The target is RNA 3'-terminal-phosphate cyclase (ATP) from Gammaproteobacteria.

Target sequence: MSAEKVAHQLASEAKRYLASPAAVGEYLADQLILPLALAGDGSFTVAKTSAHLLTNIAVVEQFLPVRFSCEPLDGGYLIQVRG

Starting nanobody, numbered sequentially along the chain: QVQLQESGGGLVQAGGSLRLSCAASERIFSKYTIGWFRQGPGKEREFAAAIRWRDDSTYYADSVKGRFTISRDNDKNTVYLQMNSLKPDDTAVYYCAATRSDSDPEVYFPVMYRYWGQGTQVTVSS

Here is the predicted structure of the unmutated complex.
């Protein structure tokens, strides 16, 4: 299976999960960054940021033509990607 | 409406100094950490310095420590970046930015910054 096909499958699954109203945990948030960046669209909420999450975003932004935003919410953050 | 406005960029010889200014709206200045990022030719945007609104604590990238000083002027709602001992590698567009975050590690990361200035060019010739 090509890397492009695998990435597309992961991005599709992430979009479906994130359409739910539930905030995602710190561990899942780290795993979603690359799929969302490849999709160029999507968002999720987290209760807190971490150095690992923020570094992951920074690294992905170096390799892909996308930008993330991180907006504070009551009790957490909204992480969004735009391609 | 302009939230952040940089000024003070220009051409300077190696070893020289420049002071950048970031004029902020009162709302931004009073409630946001203000930082400076820079982007050199063909490079990615990188953190240079930041100053917390709460207690004026400062943060610096290792590459600028000892040479750059960030400060606040509360009367003018302005943040300054004093850049001394400039090197050709300091050549970049410098951006002022603001974030609600005021802690480590968040202040180092561009994704945390909501408001961005237009940038001011600093060119250091050898």
């Amino acid at each position: 299976m090509s890397a492009e096909k695998v990435a597309h499958q992961l991005a599709s699954e992430a979009k479906r999960y994130l359409a739910s109203p539930a905030a995602v945990g710190e561990y899942l948030a780290d795993q979603l960054i690359l799929p969302l960046a490849l999709a160029g669209d999507g968002s999720f909420t987290v209760a807190k940021t971490s150095a690992h999450l923020l570094t992951n975003i920074a690294v992905v932004e170096q390799f892909l033509p996308v930008r993330f935003s991180c907006e504070p919410l009551d009790g957490g953050y909204l992480i969004q990607v735009r391609g | 409406q302009v939230q952040l406005q940089e000024s003070g960029g220009g051409l300077v010889q190696a070893g020289g100094s420049l002071r950048l200014s970031c004029a902020a709206s009162e709302r931004i200045f009073s409630k946001y950490t203000i930082g400076w990022f820079r982007q050199g030719p063909g490079k990615e945007r990188e953190f240079a310095a930041a100053i917390r609104w709460r207690d004026d604590s400062t943060y610096y990238a290792d590459s600028v420590k000892g040479r750059f000083t960030i400060s606040r002027d509360n009367d003018k709602n302005t943040v300054y970046l004093q850049m001394n001992s400039l090197k050709p590698d300091d050549t970049a567009v410098y951006y002022c930015a603001a974030t609600r975050s005021d802690s480590d590690p968040e202040v180092y990361f561009p994704v945390m910054y909501r408001y961005w200035g237009q940038g001011t060019q600093v060119t250091v010739s050898s």

All structures and binding outcomes here are computed predictions, with no measured affinities behind them.

## Round 1

Problem: The starting nanobody is the first template, the best design so far. What do F109->Y and V111->M do in its CDR3 loop?

Solution: Predicted binding is weaker, and the template stays. The original F109 lies against target helix residues L54, T55 and A58, while V111 touches the target's I57, F68 and S69. Both replacements are larger and may fit poorly here, but no reliable pose emerges to show how.

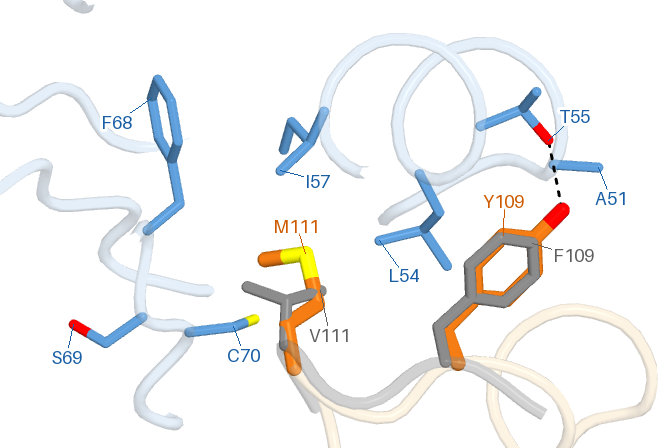
V111->M and F109->Y near target L54, T55 and I57, with old side chains gray, new ones orange and target residues blue. Each close-up shows one of several predicted models, with close polar atoms joined by dashes; the discussion ignores those that don't recur across predictions.

## Round 2

Problem: What if F109->Y and V111->M come with P105->L in CDR3 and S30->R in CDR1?

Solution: The modelled interaction gets much stronger, and all four mutations enter the template. Binder L105 touches target S50 as well as A51, which the proline already reached. Y109 gives up target A58 but keeps L54 and T55, and hydrogen-bonds to T55. M111 settles against the target's hydrophobic L54, I57 and A58, with a backbone hydrogen bond to the backbone of C70. Elsewhere, binder R100 gains a salt bridge to target E71.

The difference from round 1 lies in the two added mutations. Position 30 makes no steady target contact, so a plausible inference is that replacing the rigid proline lets CDR3 seat its larger side chains, though neither addition is tested alone.

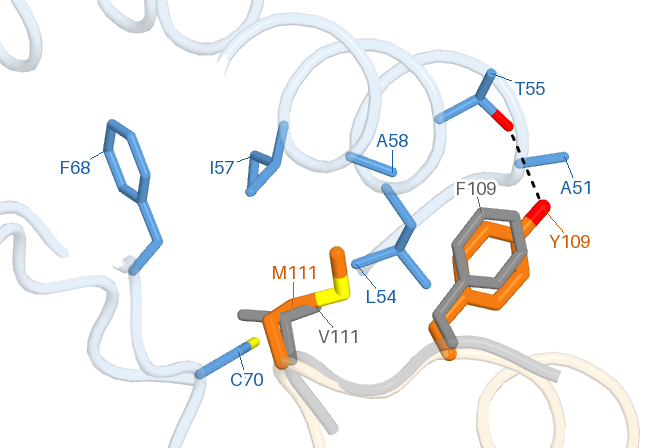
V111->M and F109->Y beside target L54, T55, I57, A58 and C70.

## Round 3

Problem: How do two more positive charges in CDR3, S103->K and Y108->R, affect the nanobody?

Solution: They are predicted to strengthen binding, and both are carried forward. Binder S103 has no lasting target contact, whereas the longer lysine reaches target Y77 with a hydrogen bond. Position 108 stays clear of the target before and after, and binder R100 loses its salt bridge to E71. The new hydrogen bond may explain the gain, but the two mutations cannot be separated.

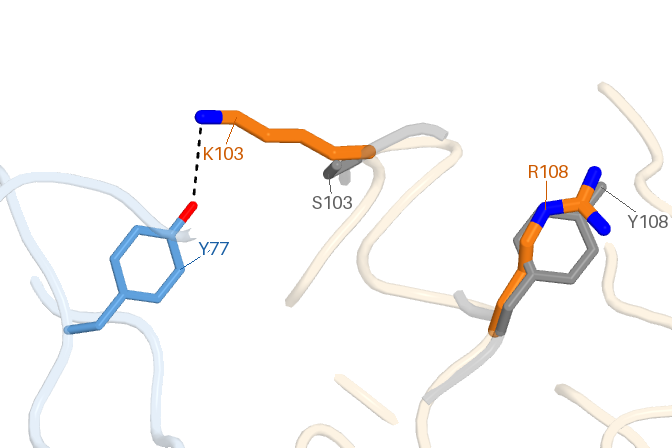
S103->K and Y108->R, shown with target Y77.

## Round 4

Problem: What happens with S101->P and Y109->R in CDR3?

Solution: Predicted binding is far weaker, so the template is unchanged. Binder S101 only grazes target P72, but proline restricts the backbone. Arginine replaces the ring that rests on target L54, putting a charge by a hydrophobic surface. Either could be costly, and the variant has no dependable pose to settle which.

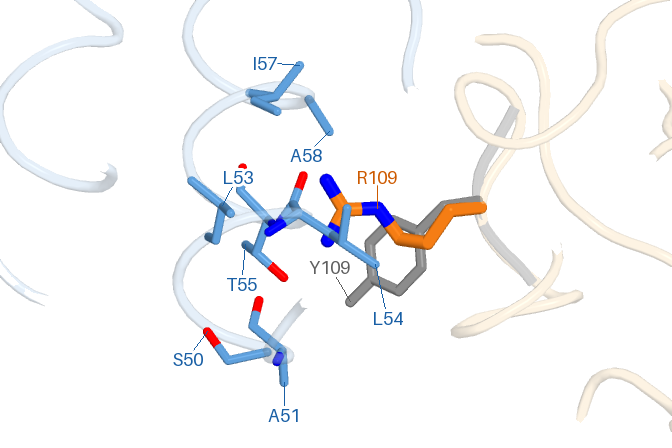
Y109->R laid onto the template's pose, near target A51, L54, T55 and A58.

## Round 5

Problem: Does the nanobody gain or lose from Y109->K with R114->Y?

Solution: It is expected to be a much weaker binder, and both mutations are dropped. Tyrosine cannot form the salt bridge that binder R114 makes with target E71, and a flexible lysine is probably a poor substitute for a ring against target L54. The complex is too uncertain to confirm either explanation.

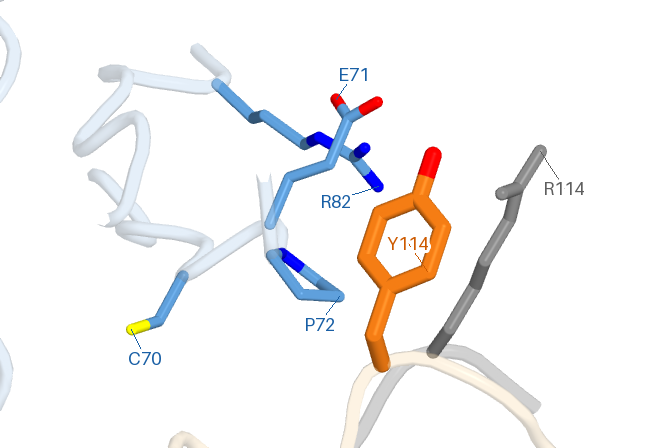
R114->Y beside target C70, E71, P72 and R82.

## Round 6

Problem: What comes of restoring four starting residues through K103->S, L105->P, Y109->F and M111->V?

Solution: The modelled interaction gets much weaker, and the template stands. The binder's hydrogen bonds from 103 to target Y77 and from 109 to target T55 disappear, as does the one from E106 to Y77. Binder P105 touches only A51, losing S50 and L54. V111 trades target L54 and A58 for F68 and S69, yet keeps the backbone bond to C70, so that bond does not require methionine.

Binder M112 gains target T49 and L54, evidently too little compensation. R30 and R108 are still present, so together they cannot sustain the predicted gains.

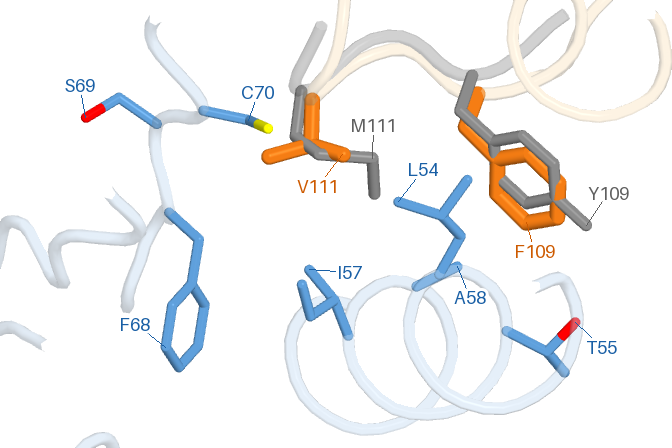
M111->V and Y109->F near target L54, T55, I57, F68 and C70.

## Round 7

Problem: How does CDR3 take S101->Q, L105->D, Y109->T and M112->W together?

Solution: The set is expected to hurt badly and is discarded. In the template, binder L105 covers target S50, A51 and L54, a largely nonpolar patch ill suited to aspartate. M112 fits against target C70, P72 and Y77, where tryptophan may be too bulky, and threonine at 109 offers less surface than tyrosine. With no convincing pose, these remain inferences.

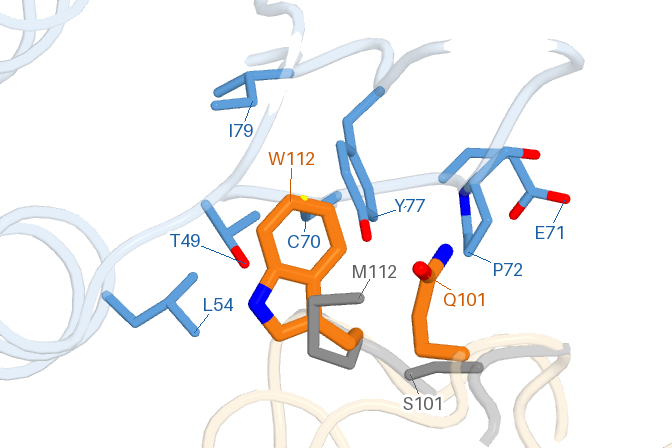
M112->W and S101->Q laid onto the template's pose, near target C70, P72 and Y77.

## Round 8

Problem: What about the neighboring mutations R100->N and S101->Y?

Solution: They are predicted to weaken binding sharply, and neither is kept. Binder R100 lies against target P72, which S101 just brushes. The shorter asparagine may not reach it, while tyrosine could crowd the loop. The variant cannot be placed with confidence, so the cause is open.

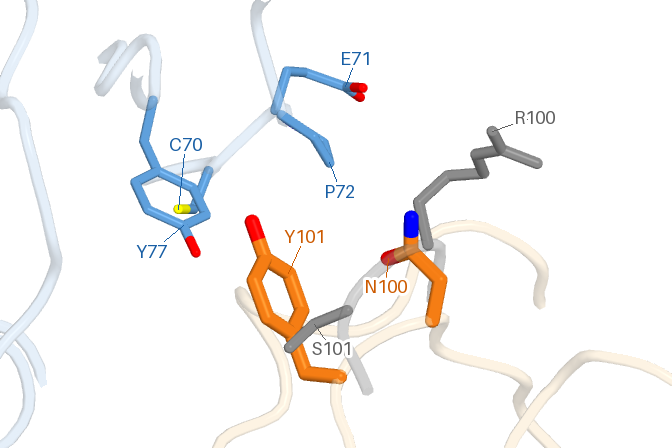
S101->Y and R100->N beside target E71, P72 and Y77.

## Round 9

Problem: Where do S101->T, K103->G, L105->I and Y109->L leave the design?

Solution: Predicted binding is much weaker, leaving the template in place. Glycine and leucine lack the side-chain groups with which binder K103 and Y109 hydrogen-bond to target Y77 and T55. Isoleucine at 105 stays hydrophobic but branches closer to the backbone. Lost hydrogen bonds are a reasonable suspect, though no firm pose supports this.

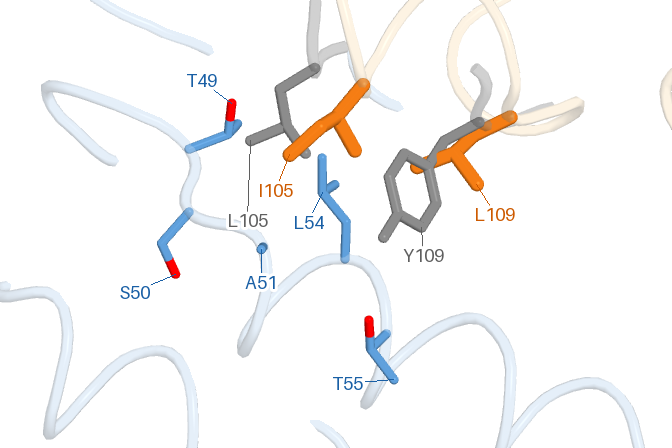
L105->I and Y109->L near target S50, A51, L54 and T55.

## Round 10

Problem: What follows from R52->G in CDR2 with K103->F, M112->I and Y113->F in CDR3?

Solution: This variant is expected to be a far weaker binder and is set aside. Its pose is unresolved. Phenylalanine cannot reproduce binder K103's hydrogen bond to target Y77, and isoleucine may not follow M112 along target C70, P72 and Y77. Binder R52 and Y113 have no steady target contacts, so any effect there is probably indirect.

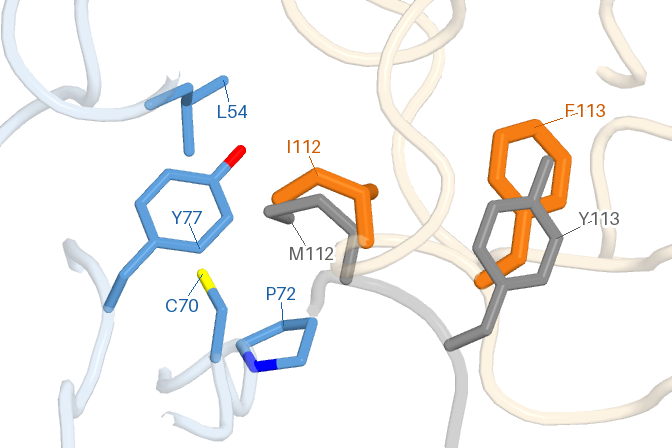
M112->I and Y113->F, shown with target L54, C70, P72 and Y77.

## Round 11

Problem: How do S101->L, E106->D, M111->W and M112->L fare?

Solution: The modelled interaction gets far weaker, and none is adopted. Binder E106 hydrogen-bonds to target T49 and Y77; aspartate keeps the charge but is one carbon shorter and may not span both. Tryptophan at 111 may overfill the space by target L54, I57 and A58. No trustworthy pose distinguishes these effects from those of the two leucines.

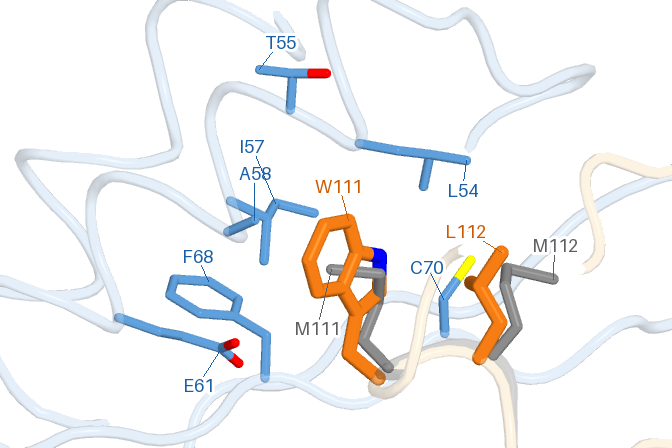
M111->W and M112->L laid onto the template's pose, near target L54, I57, A58 and C70.

## Round 12

Problem: What if Y109->R is paired with R114->G?

Solution: The pair is expected to hurt greatly, so the template holds. Glycine leaves no side chain at binder position 114 to pair with target E71, and arginine again displaces the ring on target L54. Sharing Y109->R with round 4 casts suspicion on that mutation, but neither variant isolates it or yields a clear pose.

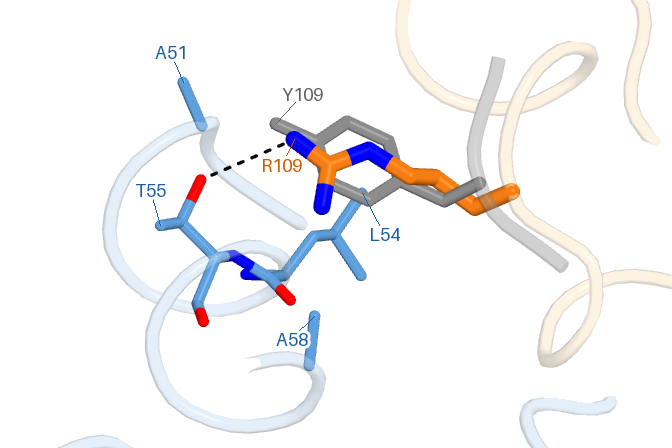
Y109->R beside target A51, L54, T55 and A58.

## Round 13

Problem: What is the effect of E106->Y with Y109->T?

Solution: Predicted binding is far weaker, and the pair is left behind. A bulky ring replaces the binder carboxylate that links target T49 and Y77. Threonine keeps a hydroxyl at 109, but probably holds it too near the backbone to reach target T55. The variant's own contacts remain uncertain.

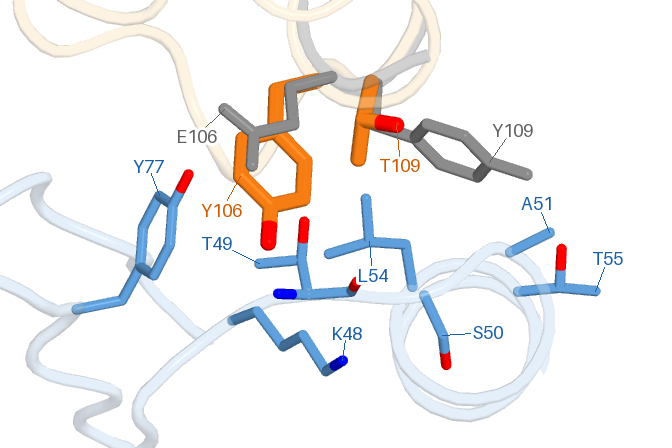
E106->Y and Y109->T laid onto the template's pose, near target T49, L54, T55 and Y77.

## Round 14

Problem: And L105->Y together with E106->A?

Solution: These are predicted to weaken binding greatly and are not retained. Alanine cannot make binder E106's side-chain hydrogen bonds to target T49 and Y77, and tyrosine may be too large for leucine's place by target S50, A51 and L54. Lacking a credible pose, the blame cannot be divided.

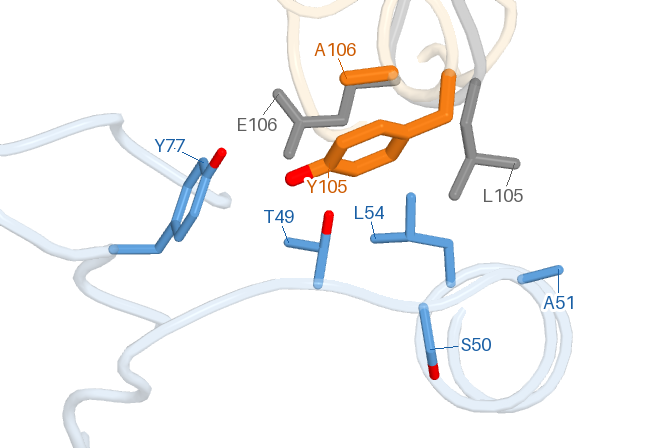
L105->Y and E106->A laid onto the template's pose, near target T49, A51, L54 and Y77.

## Round 15

Problem: Do two hydrophobic replacements, Y109->V and R114->F, help or hurt?

Solution: They are expected to hurt considerably, and the template remains. Valine has no hydroxyl for target T55, and phenylalanine has no charge for target E71. Greasy side chains seem unable to replace these polar partnerships, although no settled pose shows it.

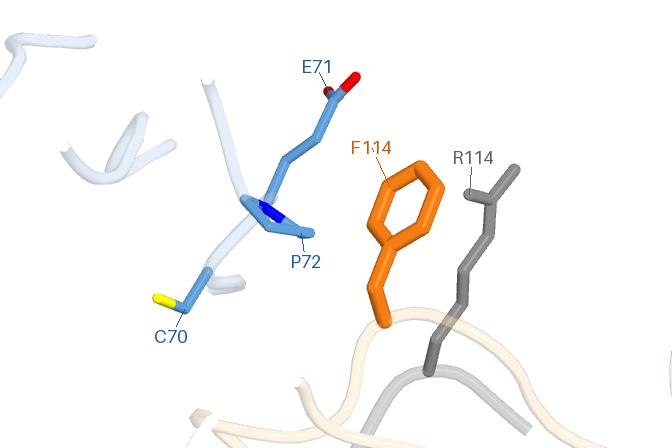
R114->F beside target C70, E71 and P72.

## Round 16

Problem: What do S101->M, K103->W, Y109->L and M111->Y do as a group?

Solution: The result is expected to be a much weaker binder and is not taken forward. Both residues that hydrogen-bond from binder positions 103 and 109 are replaced, and a stiff ring takes the place of the pliable M111 against target L54, I57 and A58. Crowding is plausible, but the pose is too doubtful to tell.

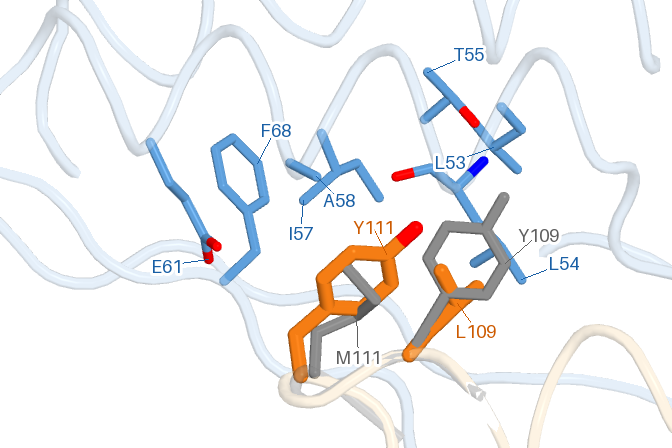
M111->Y and Y109->L laid onto the template's pose, near target L54, T55, I57 and A58.

## Round 17

Problem: How does the nanobody respond to M111->I and M112->I?

Solution: The modelled interaction gets much weaker, and the template is kept. The binder's methionines cover adjoining target patches, L54, I57 and A58 for M111, and C70, P72 and Y77 for M112. Isoleucine is also hydrophobic, but shorter and branched, which suggests that shape matters at one or both positions. No reliable pose is available to check.

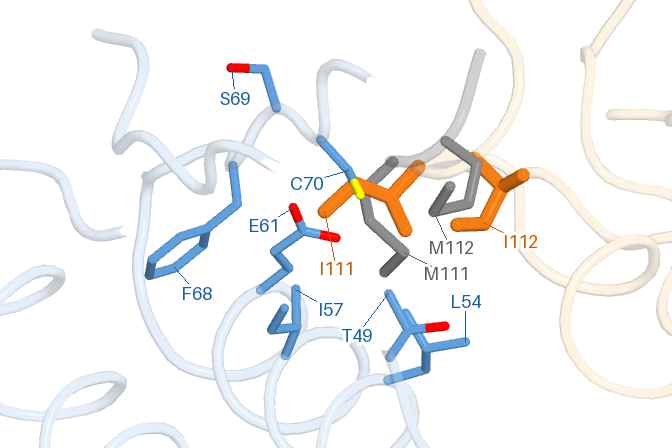
M111->I and M112->I near target L54, I57, F68 and C70.

## What the target wants

The best design is the round 3 template, with far stronger predicted binding than the start and a moderately confident interface. It carries S30->R, S103->K, P105->L, Y108->R, F109->Y and V111->M.

Final sequence: QVQLQESGGGLVQAGGSLRLSCAASERIFRKYTIGWFRQGPGKEREFAAAIRWRDDSTYYADSVKGRFTISRDNDKNTVYLQMNSLKPDDTAVYYCAATRSDKDLEVRYPMMYRYWGQGTQVTVSS

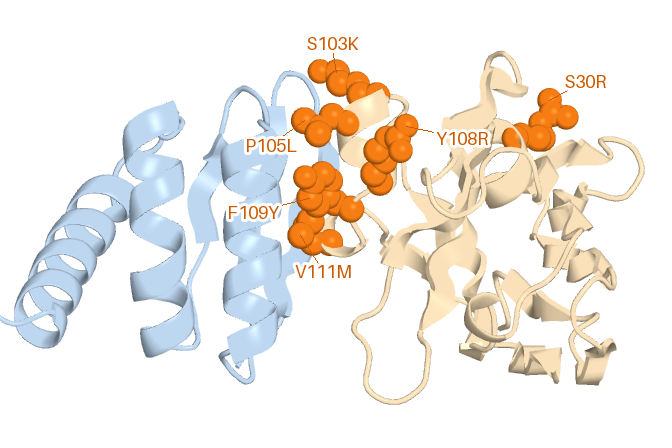
The final complex, with the target pale blue, the binder pale orange and side chains that differ from the start as orange spheres.

The predictions favor a CDR3 that covers the target's helix and neighboring strands with well-fitted nonpolar side chains. That means leucine at binder position 105 against target S50, A51 and L54, tyrosine at 109 for L54 and T55, and flexible methionines at 111 for L54, I57 and A58 and at 112 for C70, P72 and Y77.

Around these, they favor long polar side chains: binder K103 for target Y77, E106 for T49 and Y77, and R114 for E71. Binder R100 rests on target P72, and framework E44 on target Q62.

They disfavor combinations that remove these polar partners, put charge at 105 or 109, enlarge S101, or give 111 and 112 rings or branched side chains. Because mutations always come in groups, these are preferences for sets of residues, and even Y109 with M111 is favored only in the company of L105 and R30.